The binder covers a patch of a DUF4269 domain-containing protein from a Bacteroidota bacterium, where a helix and a loop meet β-strands. Hydrophobic side chains sit here among charged ones and accessible backbone groups.

Target sequence: MKQWRDLSYLPEGDEKQRDVYAAIQDSMLLKLLAAFDPILVGTYPIGIYLEESDIDIICQFFRIDHYGSVVLNSFSHLPDFEIKTKMIRGVESMIARFRFDGFKFEIFGQHTAVEEQYAYRHMVIEDMILSGRGEGFRKEVLILKEKGLSTEEAFALLLGIDGDPYENLLKFGT

Starting binder, a nanobody: DVQLQASGGGSVQAGGSLRLSCVASQNLSDDTEMGWYRQVPGSQRERVALIFRSLTAYAGSVEGRFTISRDNAKNSIYLQMNNLKPEDSAVYYCRAVSQREYWGQGTQVTVSS

Predicted starting complex, target first:
Amino acid sequence: MKQWRDLSYLPEGDEKQRDVYAAIQDSMLLKLLAAFDPILVGTYPIGIYLEESDIDIICQFFRIDHYGSVVLNSFSHLPDFEIKTKMIRGVESMIARFRFDGFKFEIFGQHTAVEEQYAYRHMVIEDMILSGRGEGFRKEVLILKEKGLSTEEAFALLLGIDGDPYENLLKFGT
Amino acid sequence: DVQLQASGGGSVQAGGSLRLSCVASQNLSDDTEMGWYRQVPGSQRERVALIFRSLTAYAGSVEGRFTISRDNAKNSIYLQMNNLKPEDSAVYYCRAVSQREYWGQGTQVTVSS
Repeated sequence: MKQWRDLSYLPEGDEKQRDVYAAIQDSMLLKLLAAFDPILVGTYPIGIYLEESDIDIICQFFRIDHYGSVVLNSFSHLPDFEIKTKMIRGVESMIARFRFDGFKFEIFGQHTAVEEQYAYRHMVIEDMILSGRGEGFRKEVLILKEKGLSTEEAFALLLGIDGDPYENLLKFGT
Repeated sequence: DVQLQASGGGSVQAGGSLRLSCVASQNLSDDTEMGWYRQVPGSQRERVALIFRSLTAYAGSVEGRFTISRDNAKNSIYLQMNNLKPEDSAVYYCRAVSQREYWGQGTQVTVSS
């Protein structure tokens, strides 16, 4: 199993992945959010990003106000900073966004352990599929995403998965 | 759309106090981020204070001197500015973030030595 918390794969990747690594390091994000088990997820780790793709970080909190205080103190000075709470599939979630080093960051927190959050689980299964299907499949995913499909929608279409991609992709191969 | 009306600016001597008010045209929940920004001619707007739920954040240059507060019953936020310094002189703007970002028209604060 890959260790996704170890970001050393990014400096070994393409130019965009190296830039993502530098932006995360320069922001001090992993150090500032260390108490909340921060992990980079989404499309940069698995190489299916678009030019405008966000840097997505997920976190676990136990006390939402404490977590929010740390997020505000750490990032609220940055350009385009926004923060909100939202119920997502029955789970109270705190979402912060800002710009740094030419990237849009999204910091997503829930009381759910990070390895149980949808974003982590999607990334893991998507990486497994990409590794098993090869470069041709990766290109097809990117073509569909350029046409406006979400990542999970693109995978579901190519794999013939019916229903809600968000839920049903997690069941692939079971 | 949300309309924001900022008021309460004016001229004071260094060491003085002012209280800014910002009234929203519609009810805003605690989940709406609101805040105060300021701008000096030729510079970018900078965040002075924000309030979100029970949480507040301040620029380092104003911490301990300024206090942001919210009154949801009046659809308002306030900025109590104490121990004002000449470098606090600026146009102050209120901001709300809901479905999108909304800005009020500014109110001038001038602090003389």

Numbering runs sequentially along each chain, not by an antibody scheme. In the binder's CDR2, L50, F52 and L55 pack against the target, while R53 pairs with target E92. CDR1 and CDR3 meet the target's F81–T85 stretch, and framework R47 hydrogen-bonds to target S76.

None of these binders has been made or tested; structures and outcomes alike are computed. The starting binder is our first lead.

## Variant 1: L55Y

Problem: Does L55Y favor or disfavor binding?

Solution: It is predicted to disfavor binding strongly. L55 rests against G68, S69 and L72 of the target helix, whereas the tyrosine variant cannot be placed reliably. A rigid ring may fit this surface poorly. We keep leucine.

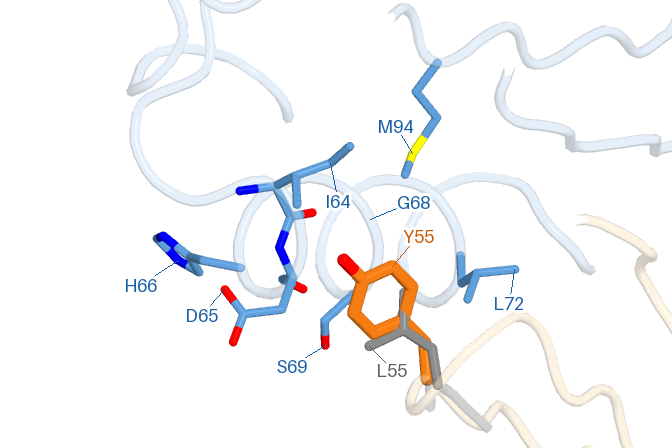
L55Y near target G68, S69 and L72, with the old side chain gray, the new one orange and target residues blue. The close-ups each come from a single predicted structure, whose polar contacts are dashed; the text follows the consensus of the predictions, so the two can differ.

## Variant 2: L55W

Problem: Does L55W make the binder stick better?

Solution: No, predicted binding worsens, and leucine's helix contacts give way to an uncertain arrangement. Tryptophan is larger than tyrosine yet costs less, so size alone cannot explain both. Leucine stays.

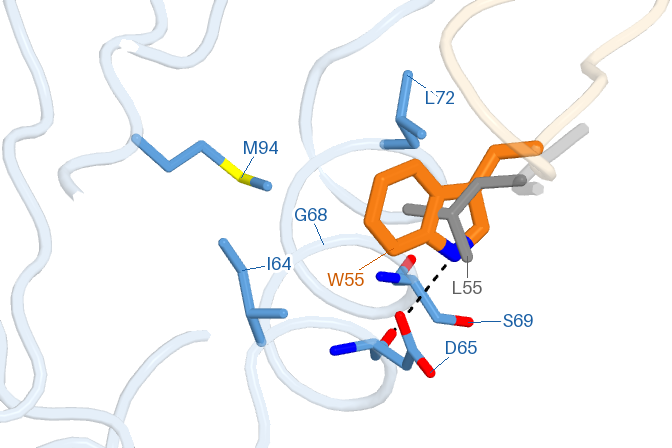
L55W beside target G68, S69 and L72.

## Variant 3: F52T

Problem: How does F52T bind compared with the current lead?

Solution: More weakly, by prediction. F52 lies against target I83, K84 and M94; with threonine, no dependable complex emerges. This small, polar residue probably offers too little hydrophobic surface, and we drop it.

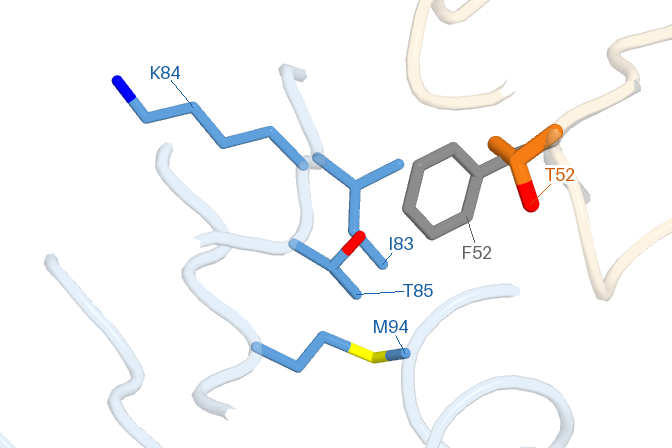
F52T laid onto the earlier design's pose, near target I83, K84 and M94.

## Variant 4: S54T and A57L

Problem: What's the verdict on S54T with A57L, both in CDR2?

Solution: Indifferent, with no real predicted change. Either residue at 54 only grazes target D65. A57 brushes target S76, while leucine reaches target L72, but the pair shows no net benefit. Neither is kept.

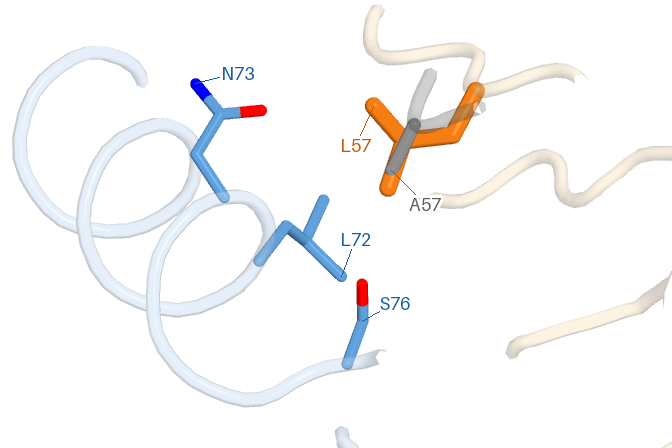
A57L near target L72, N73 and S76.

## Variant 5: S54Y

Problem: Would you expect S54Y to favor or disfavor binding?

Solution: It disfavors computed binding. Serine scarcely meets target D65, and the tyrosine variant has no trustworthy placement. Perhaps this edge of the interface cannot accommodate a ring. Serine remains.

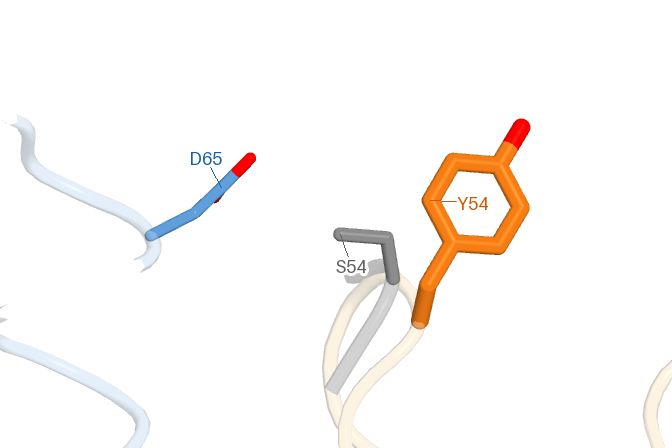
S54Y beside target D65.

## Variant 6: L55H

Problem: In your view, does L55H improve the binder's grip?

Solution: No, predicted binding is far worse, so the current lead stands. Histidine's contacts cannot be assigned, but a polar ring seems a poor substitute for leucine against target G68, S69 and L72.

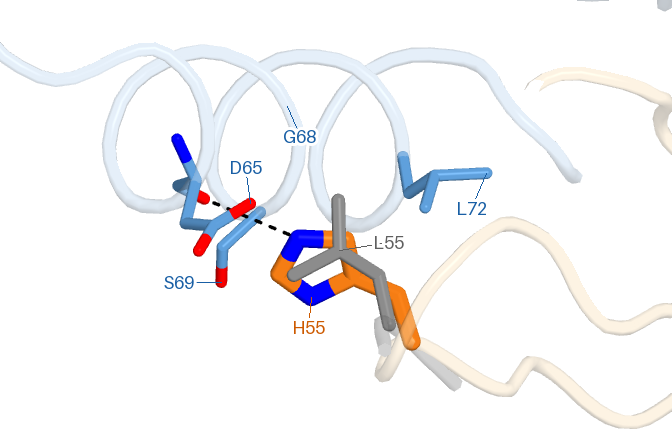
L55H with target D65, G68, S69 and L72.

## Variant 7: D31S and F52K

Problem: How does D31S with F52K compare with the current lead?

Solution: It is predicted to bind much more weakly and is discarded. D31, in CDR1, hydrogen-bonds to target T85, and F52 covers the target strands. The new geometry is unresolved. Disturbing that bond or putting charge on a hydrophobic patch could each hurt; we cannot separate them.

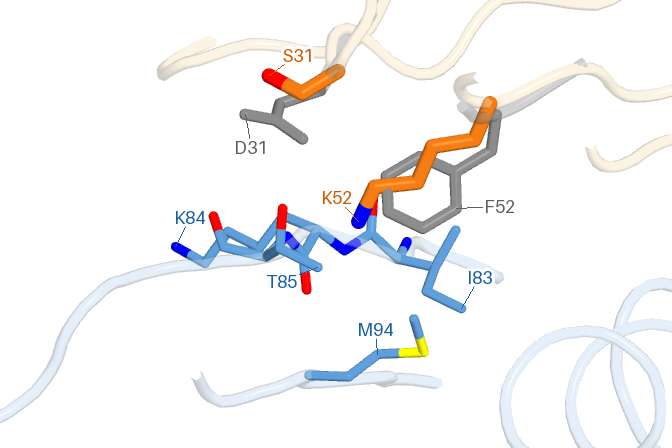
F52K and D31S laid onto the earlier design's pose, near target I83, K84, T85 and M94.

## Variant 8: V97Y

Problem: What's the binding verdict on V97Y?

Solution: Unfavorable, with weaker predicted binding. V97, in CDR3, sits against target E82. Where tyrosine would settle is unclear, though its bulk may crowd the strand. We retain valine.

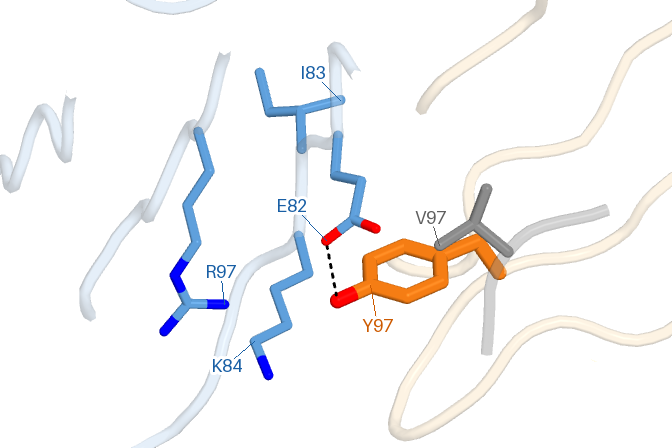
V97Y near target E82, I83, K84 and R97.

## Variant 9: Q99D

Problem: Does Q99D work for or against binding?

Solution: It is predicted to favor binding. Neither glutamine nor aspartate at this CDR3 position touches the target consistently, so contacts do not explain the gain. Q99D joins the current lead.

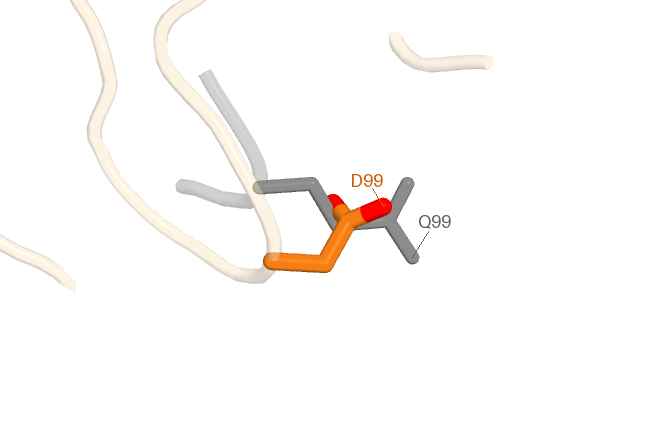
Q99D, with no target residue close enough to draw.

## Variant 10: E33K

Problem: Would E33K make the binder stick better?

Solution: No, computed binding becomes far worse. E33, in CDR1, leans on target I83 and hydrogen-bonds to its backbone; the lysine variant finds no convincing position. Lysine's side chain cannot accept a hydrogen bond as glutamate's does, which may explain the loss. Glutamate stays.

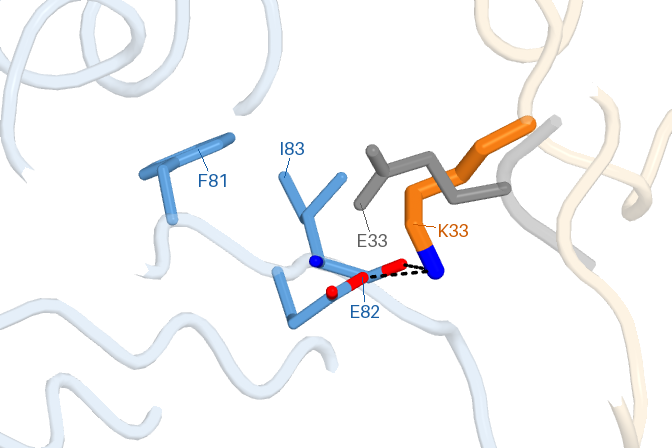
E33K beside target F81, E82 and I83.

## Variant 11: F52I

Problem: How does F52I bind relative to the current lead?

Solution: More tightly, by prediction, and it is carried forward. Isoleucine keeps target I83 and K84 but gives up M94. Elsewhere, binder D31 gains a backbone-to-backbone hydrogen bond with target T85, binder R53 packs against that same threonine, and binder L55 reaches target D65. A compact hydrophobic residue may let its neighbors settle closer.

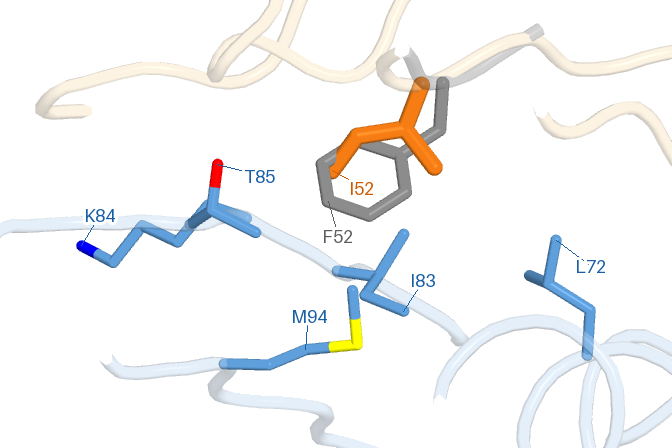
F52I among target I83, K84, T85 and M94.

## Variant 12: S98G and E101S

Problem: What's your verdict on S98G with E101S, both in CDR3?

Solution: Favorable, with stronger predicted binding. Position 98 loses a faint contact with target K84, while 101 gains one with target E82. Removing negative charge near E82 might help, as might glycine's flexibility, but neither mutation is isolated. Both enter the current lead.

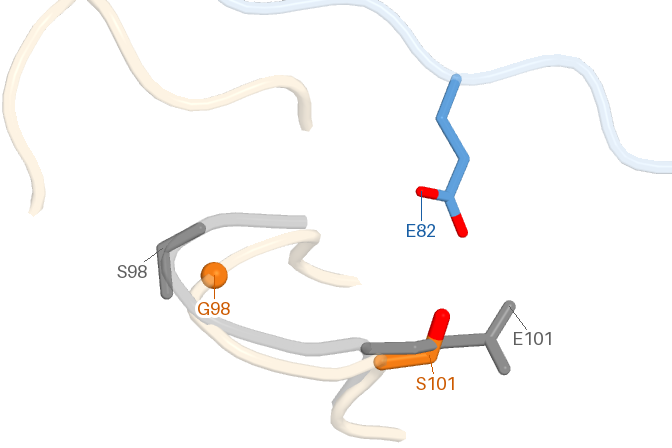
E101S and S98G with target E82.

## Variant 13: L55P

Problem: Does L55P favor or disfavor binding?

Solution: It disfavors modelled binding. Proline retains target D65, G68 and S69 but loses L72, which binder I52 and A57 now touch. Its shorter reach or constrained backbone may be responsible. We keep leucine.

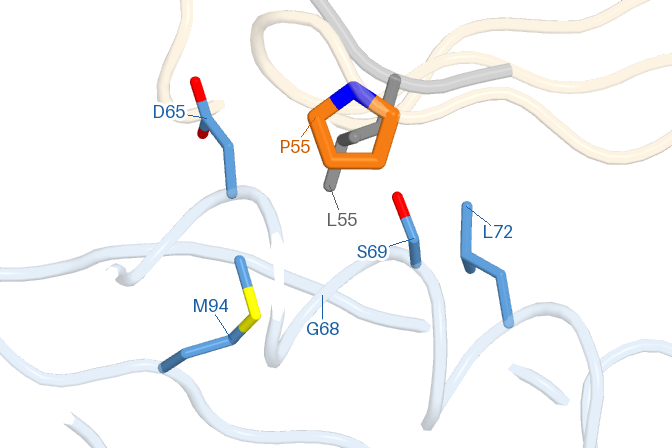
L55P near target D65, G68, S69 and L72.

## Variant 14: D31E and S54T

Problem: Do D31E and S54T together improve binding?

Solution: No, predicted binding worsens, and both are dropped. E31 preserves the hydrogen bonds and packing with target T85, but brings its negative charge near target E92, suggesting repulsion. Binder R53 also stops packing against target T85. Position 54 still only skims target D65.

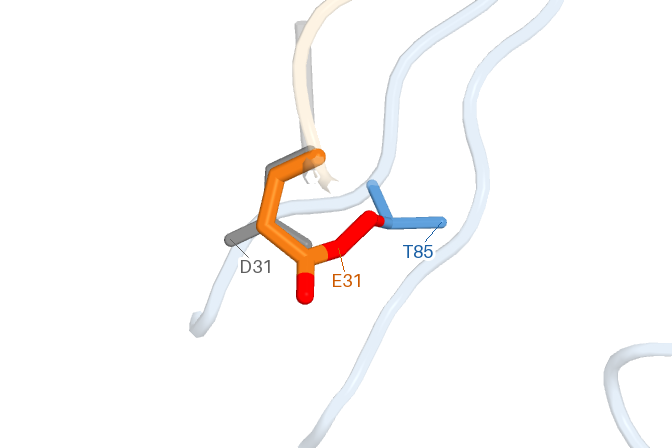
D31E beside target T85.

## Variant 15: S54T

Problem: How does S54T alone compare with the current lead?

Solution: It is predicted to bind about equally, with the same marginal contact to target D65, and is not adopted. This points to D31E as the likely cause of the previous loss.

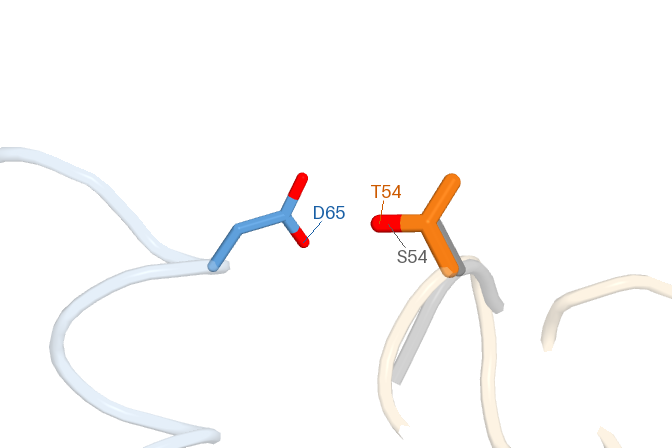
S54T beside target D65.

## Variant 16: L50V

Problem: What's the binding verdict on L50V?

Solution: Unfavorable, with weaker binding expected. Leucine spans target L72 and F81, whereas valine hardly reaches L72. Binder R53 also loses target I64, and binder L55 loses target S69. The shorter side chain apparently loosens CDR2's seating, so leucine stays.

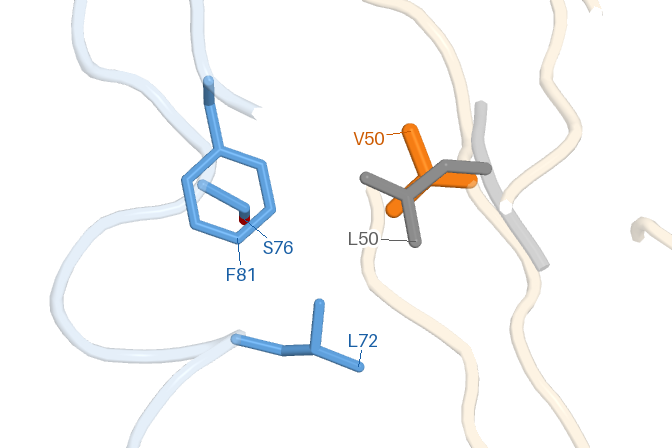
L50V near target L72, S76 and F81.

## What this target asks for

The best design carries F52I, S98G, Q99D and E101S. It is predicted to bind far better than the start, with moderate confidence in its modelled interface.

Final sequence: DVQLQASGGGSVQAGGSLRLSCVASQNLSDDTEMGWYRQVPGSQRERVALIIRSLTAYAGSVEGRFTISRDNAKNSIYLQMNNLKPEDSAVYYCRAVGDRSYWGQGTQVTVSS

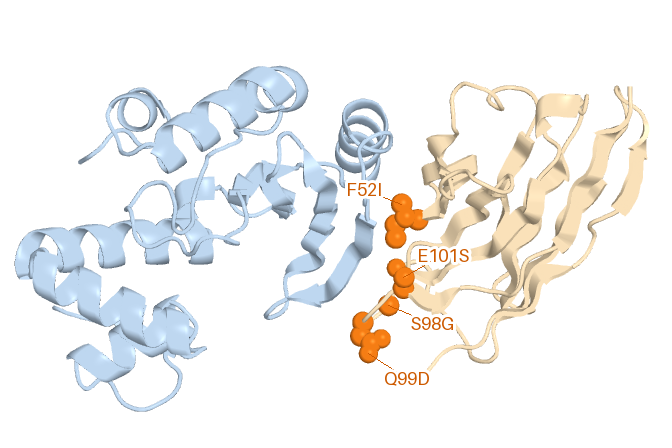
The final complex, with the target pale blue, the binder pale orange and side chains that differ from the start as orange spheres.

The predictions favor an aliphatic center in the binder's CDR2: leucine at 50 against target L72 and F81, isoleucine at 52 against target I83 and K84, and leucine at 55 along the helix.

Around it, they favor binder D31 and E33, hydrogen-bonded to target T85 and the I83 backbone respectively. Three binder arginines, never varied here, add polar contacts: R53 forms salt bridges with target D65 and E92, R95 forms one with target E82, and R47 bonds to the backbone of target S76. In CDR3, the predictions favor V97 against target E82, the G98 and S101 pair, and D99, whose benefit remains unexplained.

They argue against rings or proline at binder position 55, shortening 50 to valine, polar residues at 52, tyrosine at 54 or 97, lysine at 33, and probably a longer acid at 31 that approaches target E92.